User: How does this starting minibinder sit on its target, an excisionase-family DNA binding domain from Ruegeria?

Target: MSAPIPTPNQSSDLSVKETCRELQVSPSTVWRWLGSGELSGYKTGRVTRIDRASIDAFKARNRIQPSEASDAA

Starting design: SNPAASAADEDAEFEKIRERIAEEAYGGDEDLKLEIQGKFYKFVQALKKKNRGKVSAAVIEKELKEIVKKSKKMSEDEVLKYIDKVIEAAR

Co-folded model of the target and the binder:
Amino acid sequence: MSAPIPTPNQSSDLSVKETCRELQVSPSTVWRWLGSGELSGYKTGRVTRIDRASIDAFKARNRIQPSEASDAA
Amino acid sequence: SNPAASAADEDAEFEKIRERIAEEAYGGDEDLKLEIQGKFYKFVQALKKKNRGKVSAAVIEKELKEIVKKSKKMSEDEVLKYIDKVIEAAR
Repeated sequence: MSAPIPTPNQSSDLSVKETCRELQVSPSTVWRWLGSGELSGYKTGRVTRIDRASIDAFKARNRIQPSEASDAA
Repeated sequence: SNPAASAADEDAEFEKIRERIAEEAYGGDEDLKLEIQGKFYKFVQALKKKNRGKVSAAVIEKELKEIVKKSKKMSEDEVLKYIDKVIEAAR
């Protein structure tokens, strides 16, 4: 009996519900972003999962501008 | 004619319609409801593309309610496949 092929990225990928919780948006917003390509995902059976990398890229794209320009960070 | 809503306001209205109908019909199964919401989104996008963006909230609500009505006695897998067919017919 062979083991499934585990992938660390798959264990960190999110369901639609988890994505809503993490990004604090409605499910409709998640679906809109998947359709527009702002988020990427895939299906496992009938269930949709969202790539962790796409969530991280989304956060990077939408980072609040450093209005504290005097702050080195 | 007086534009009563911007494209963003219209998208927000369509979003509320999709969410309400999915909740009313499939709210007892959260995983199914969420997948249905995704298919409803795709269906609305197909309608908008086919009609060059000129689809009213009333038409959206009517079409989504018809999907629910026709799917009422289907299993979960049958509903998902049925809606995929509806989406393809709308493209």

Advisor: Mainly through helix 2. Binder E35 forms a salt bridge with target K43, hydrogen-bonds to T48 and lies against W31, R46 and V47. Binder L34 rests on target K17 and P27, with a backbone hydrogen bond to W31, while binder E30 pairs with K17 and binder Y41 covers target W31 and R32. On helix 1, E15 meets target S26 and S28; on helix 4, E76 and L80 meet target R46.

All structures and binding verdicts here are computed, not measured. Each mutant is built on and compared with the reference, the best design so far, and substitutions are always in the binder.

User: What does L34F/G38D/E76F/D77E do to affinity?

Advisor: It sharply reduces predicted affinity, and no reliable placement emerges. E76F removes the salt bridge to target R46, while L34F and G38D add bulk and charge near target W31. Any of these could contribute.

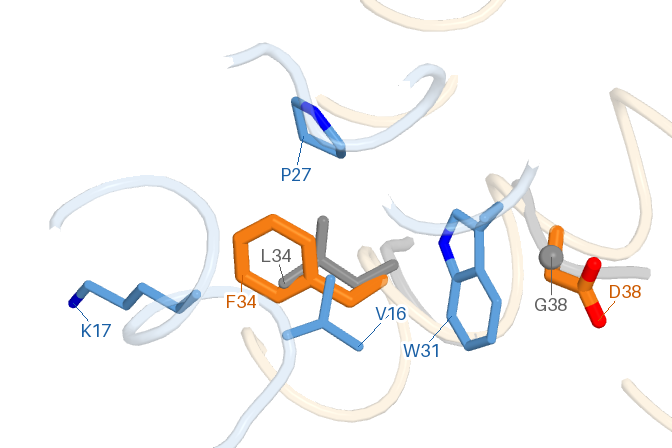
L34F and G38D by target V16, K17, P27 and W31, with old side chains gray, new ones orange and target residues blue. Dashes in these pictures mark polar contacts in a single prediction; only those that persist from model to model count as bonds in the text.

User: Which way does affinity move with D11R/Q37V/V59A/L80F?

Advisor: Steeply upward in the prediction, making this the reference. On helix 2, Q37 only grazes target W31, whereas V37 packs against it, plausibly a better nonpolar match for the ring. Binder R11 reaches target R32 despite their like charges, F80 keeps the contact with target R46, and A59 lies off the interface. Binder E15 trades target S26 for a salt bridge with R32, and binder E19 gains a hydrogen bond to the target S28 backbone. No substitution can be credited alone.

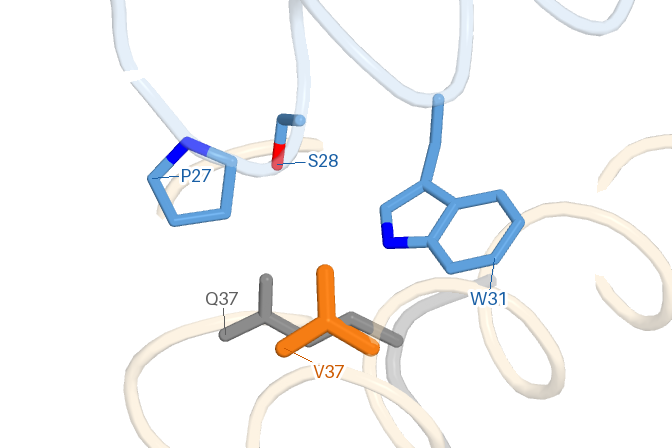
Q37V with target P27, S28 and W31.

User: Is complex formation favoured or disfavoured by R18H/E30A/L34A/E35P?

Advisor: Strongly disfavoured, as modelled, with no dependable pose. The acids that pair with target K17 and K43 are gone, and proline may also distort helix 2.

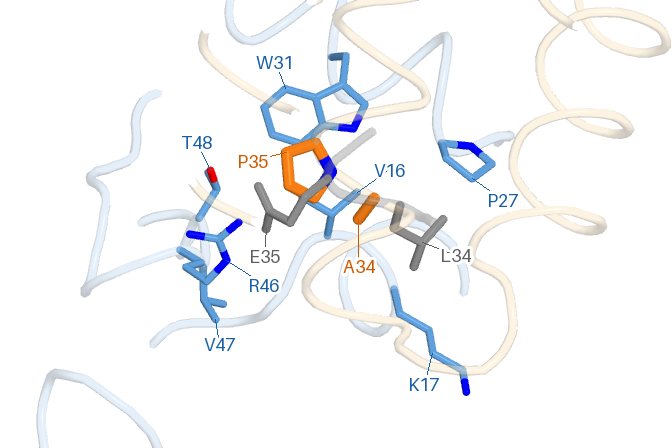
E35P and L34A with target V16, K17, P27, W31, R46, V47 and T48.

User: By your best estimate, does R11E/E35I/V37F/G38V strengthen, weaken or preserve binding?

Advisor: It greatly weakens predicted binding, leaving the placement uncertain. Isoleucine cannot reproduce binder E35's polar bonds to target K43 and T48, and the larger residues at 37 and 38 may crowd target W31.

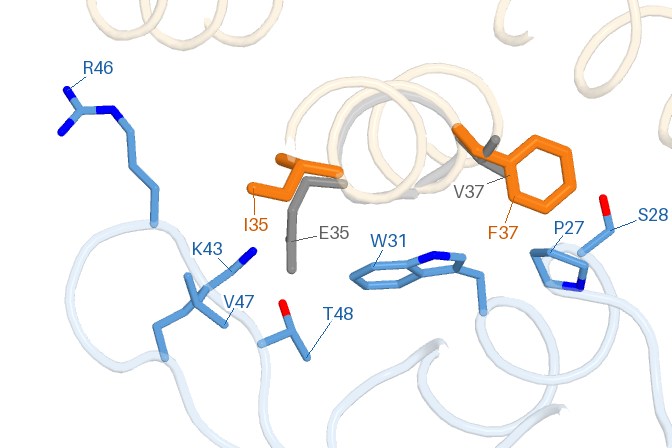
E35I and V37F laid onto the reference pose, with target P27, S28, W31, K43, R46, V47 and T48.

User: Does the E15I/E19L/E30R/K81R mutant lose, keep or gain affinity?

Advisor: It is predicted to lose a great deal, and finds no clear pose. Nonpolar side chains at 15 and 19 cannot keep the salt bridge to target R32 or the hydrogen bonds to S28, and arginine at 30 may repel target K17. Binder K81 has no steady contact to lose.

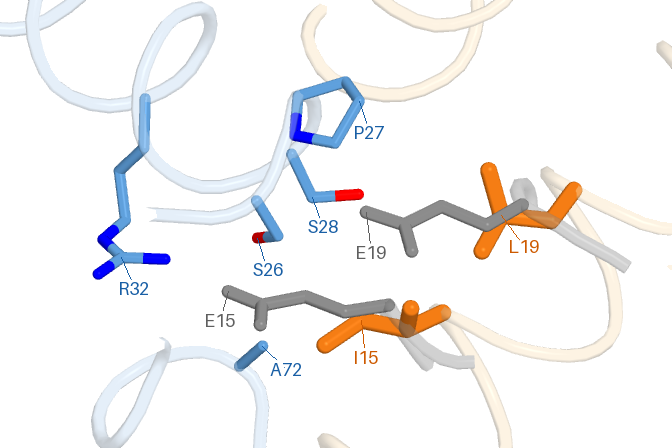
E19L and E15I with target S26, P27, S28 and R32.

User: What is the effect of R18K/E19S on affinity?

Advisor: Computed affinity falls a long way. Binder E19 hydrogen-bonds to the side chain and backbone of target S28, whereas S19 holds no lasting contact. Binder R18 only brushes S28, so losing the acid is the likelier cause.

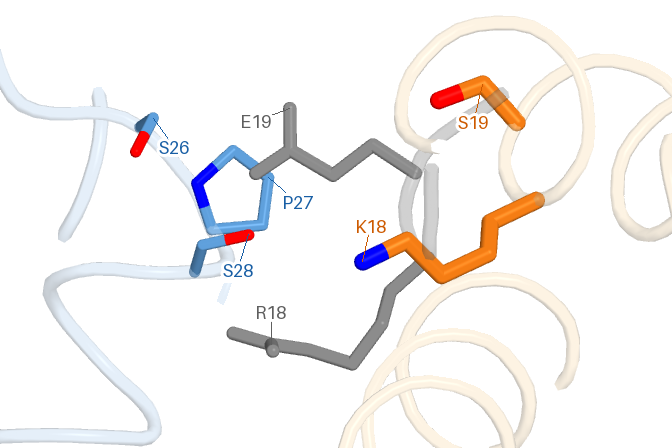
E19S and R18K with target S26, P27 and S28.

User: In which direction does E15L/L34I/E35M/Y41W take affinity?

Advisor: Far downward, by prediction, with no trustworthy pose. The salt bridges to target R32 and K43 lose their acids, and the side chains at 34 and 41, beside target W31, change shape.

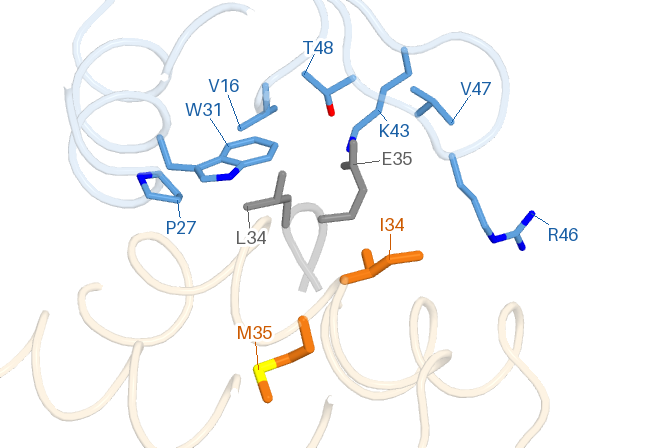
E35M and L34I laid onto the reference pose, with target V16, P27, W31, K43, R46, V47 and T48.

User: Does E19K/L34P/E35Y/G38Y favour or disfavour the complex?

Advisor: It heavily disfavours the modelled complex, which has no settled arrangement. The acids holding target S28, K43 and T48 are removed. Proline may also bend helix 2, and tyrosine at 38 may collide with target W31.

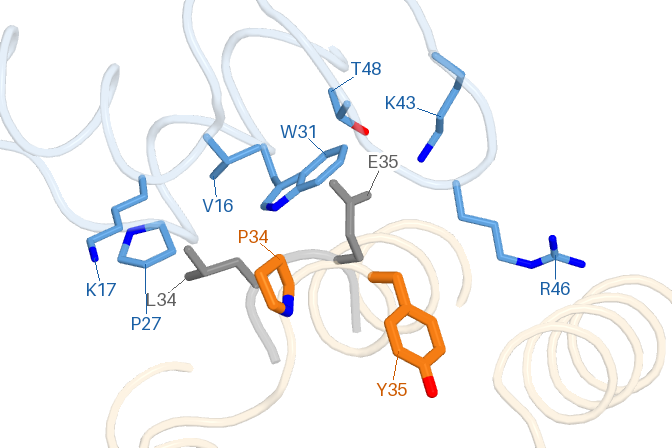
E35Y and L34P laid onto the reference pose, with target V16, K17, P27, W31, K43, R46 and T48.

User: Would you expect P3E/E19D/I21V/L34A to strengthen, weaken or preserve binding?

Advisor: It strengthens predicted binding and becomes the reference. Binder D19 keeps the hydrogen bonds to target S28, so a shorter acid apparently suffices. Binder A34 touches less than leucine does but retains target V16 and the backbone bond to W31. Binder V37 now also meets target P27 and S28, and binder E15 gains a backbone hydrogen bond to S28. Smaller side chains may let the helices seat better, though the changes at 3 and 21, off the interface, could also matter.

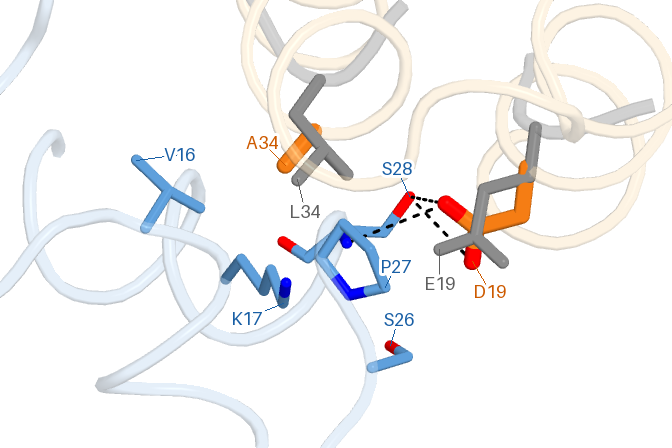
L34A and E19D with target V16, K17, S26, P27 and S28.

User: Is affinity lost, kept or gained in the E23F/V55I mutant?

Advisor: Much of the predicted affinity is lost, along with any reliable pose. Neither binder E23 in helix 1 nor V55 in a loop steadily touches the target, so the contacts do not explain this.

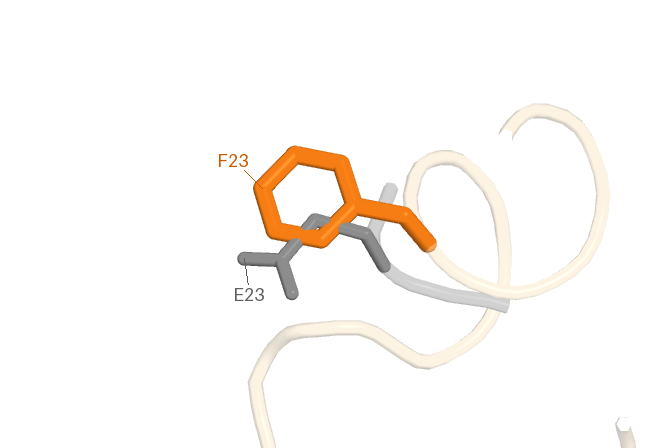
E23F, with no target residue near enough to draw.

User: What does R18T/D31W/E35Y/Y41L do to affinity?

Advisor: It greatly reduces modelled affinity, and the binder sits differently. Binder Y35 leaves target K43 and T48 for target W31, L34 and G35. Binder position 31, now tryptophan, moves from target K17 to target W31, while binder L41 only skims target R32 and binder T18 makes no steady contact. The new aromatic packing seems a poor substitute for the polar network.

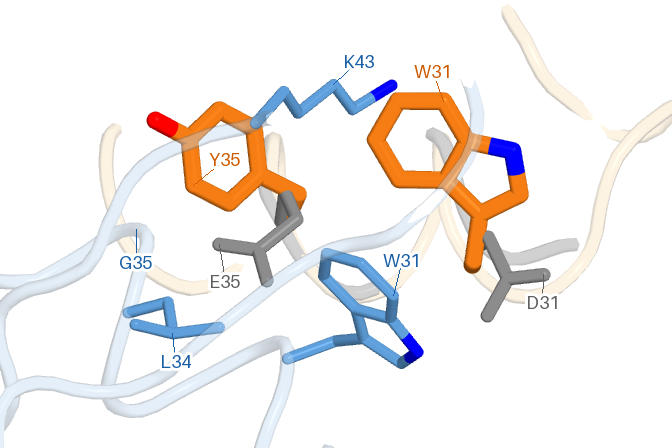
E35Y and D31W with target W31, L34, G35 and K43, the old binder laid onto the new pose.

User: Where does affinity go with D9E/R11D/V79I/E88A?

Advisor: It stays about level in the prediction, so the reference stands. Binder position 11 loses contact with target R32, the other substituted positions stay off the interface, and binder D31 gains a salt bridge to target K17. Arginine at 11 therefore looks dispensable.

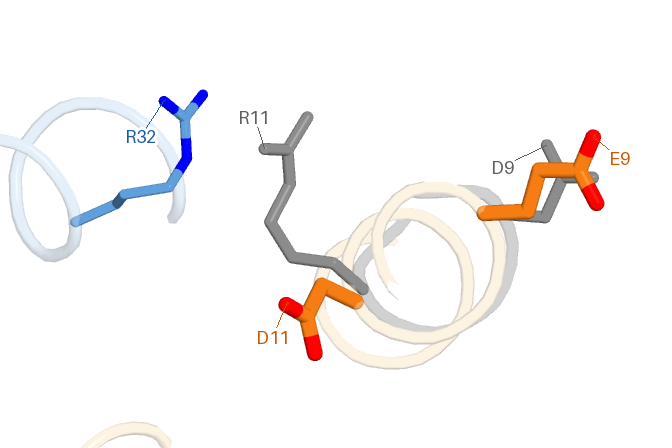
R11D and D9E with target R32.

User: Is complex formation helped or hindered by R18M/K65Q?

Advisor: Helped, as computed, and this mutant becomes the reference. Binder M18 gives up arginine's glancing contact with target S28, and position 65 on helix 3 remains off the interface. Binder E15 loses its backbone bond to S28, and binder D31 gains the salt bridge to target K17. That bridge also appears in the previous mutant without a net benefit, so the contacts leave the gain unexplained.

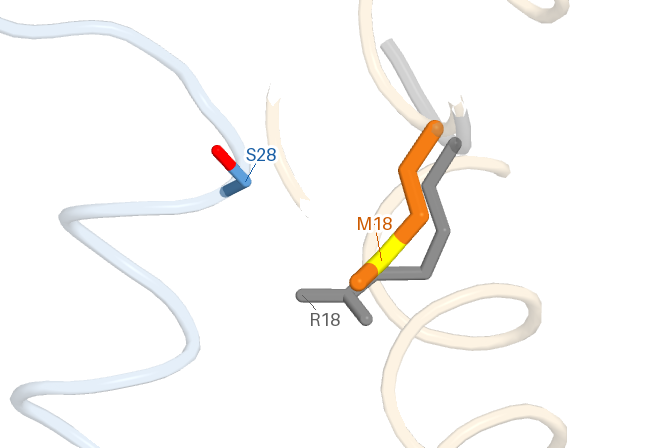
R18M with target S28.

User: What is your estimate for A4G/K48Q: stronger, weaker or preserved binding?

Advisor: Roughly preserved, by prediction, and the reference is unchanged. Neither position, on helices 1 and 2 respectively, engages the target before or after.

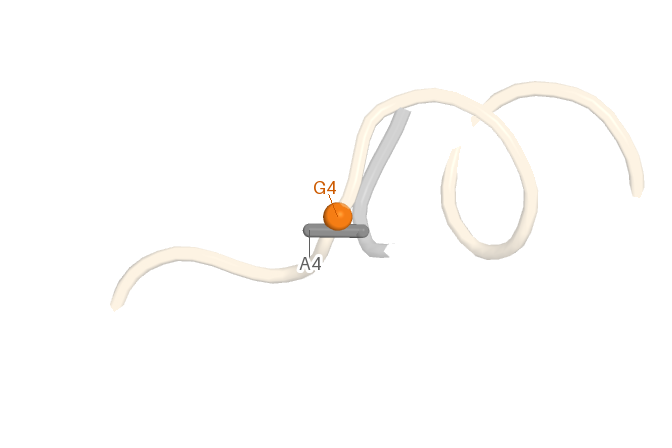
A4G, with no target residue near enough to draw.

User: Does the A34W/G38L/Y41M/F80N mutant gain, keep or lose affinity?

Advisor: It is expected to lose heavily, with no convincing pose. Large side chains at 34 and 38 may hold helix 2 away from target V16 and W31. The aromatic rings lying against target W31, R32 and R46 also disappear.

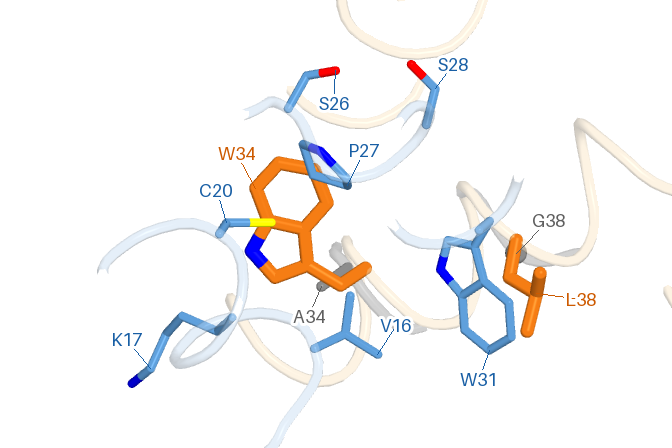
A34W and G38L laid onto the reference pose, with target V16, K17, C20, S26, P27, S28 and W31.

User: How does R11Y/A34V/E35L/Y41Q affect affinity?

Advisor: It cuts predicted affinity severely. Binder L35 rests on target W31 and R46 but loses the bonds to K43 and T48, and binder Y11 and Q41 both let go of target R32. Binder V34 touches target V16 and P27 and keeps the backbone bond. The lost polar network is a likely cause, though it is not isolated.

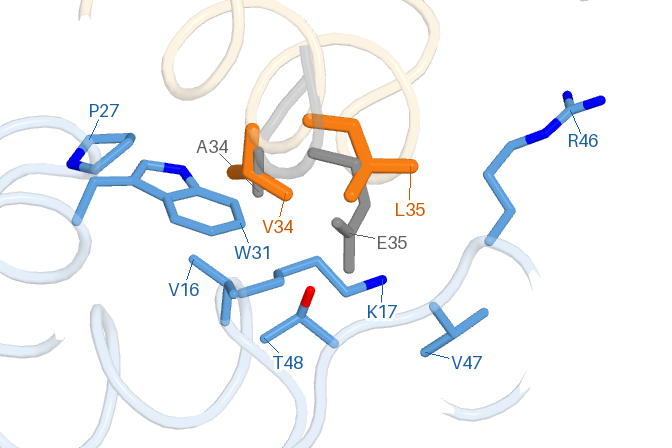
E35L and A34V with target V16, K17, P27, W31, R46, V47 and T48.

User: Which way does E35W/G38Y/Y41W/F80Y shift affinity?

Advisor: Sharply downward, as modelled, and the placement is unresolved. Tryptophan at 35 cannot form a salt bridge with target K43, and the added rings probably overfill the space around target W31.

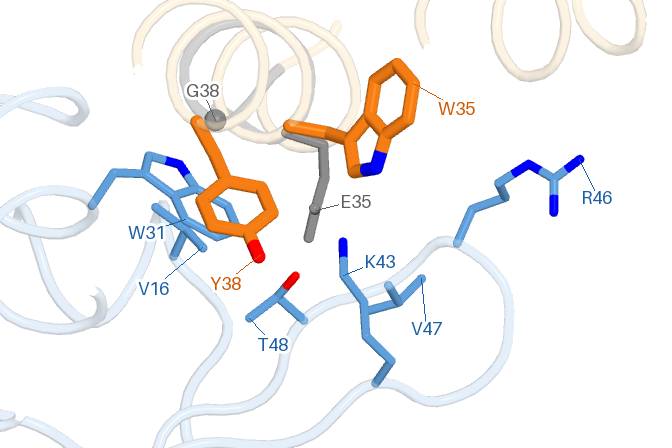
E35W and G38Y laid onto the reference pose, with target V16, W31, K43, R46, V47 and T48.

User: Is the complex favoured or disfavoured by E15M/E30S/A34V/V37E?

Advisor: Strongly disfavoured in the prediction. Binder E37 keeps target P27 but loses S28 and W31, suggesting that charge suits this patch poorly. Binder M15 lies along target S28, T29 and R32 without the salt bridge. Binder S30 hydrogen-bonds to target K17, and binder V34 swaps K17 for target P27. Binder D19 and D31 also lose packing on target S28 and K17 respectively, so the damage may be shared.

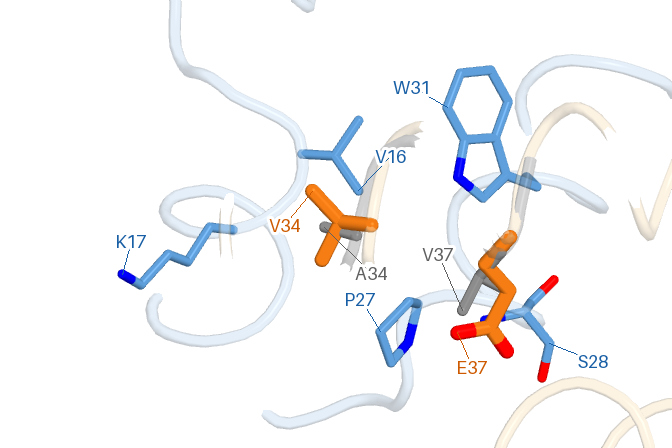
A34V and V37E with target V16, K17, P27, S28 and W31.

User: Which design comes out best overall?

Advisor: The one combining D11R/Q37V/V59A/L80F, P3E/E19D/I21V/L34A and R18M/K65Q. It is predicted to bind far better than the start, with a confidently modelled interface.

Final design: SNEAASAADERAEFEKIMDRVAEEAYGGDEDLKAEIVGKFYKFVQALKKKNRGKVSAAAIEKELQEIVKKSKKMSEDEVFKYIDKVIEAAR

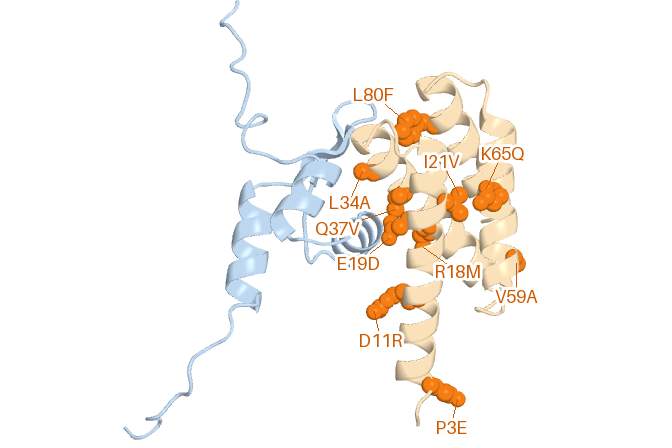
The final complex, with the target pale blue, the binder pale orange and side chains that differ from the start as orange spheres.

User: What does this target want from a binder?

Advisor: The predictions favour compact packing around target W31, ringed by acids. On helix 2, that means glutamate at 35 for target K43 and T48; every mutant replacing it fares far worse, although always alongside other substitutions. The best design pairs it with alanine at 34, valine at 37, glycine at 38 and tyrosine at 41, and lays phenylalanine at 80 against target R46.

Around that centre, the predictions favour aspartate or glutamate at 19 for hydrogen bonds to target S28, glutamate at 15 for target R32, and acids at 30 and 31 beside target K17. They argue against removing these acids, putting proline in helix 2, placing charge at 37, or crowding 34 and 38 with bulky side chains.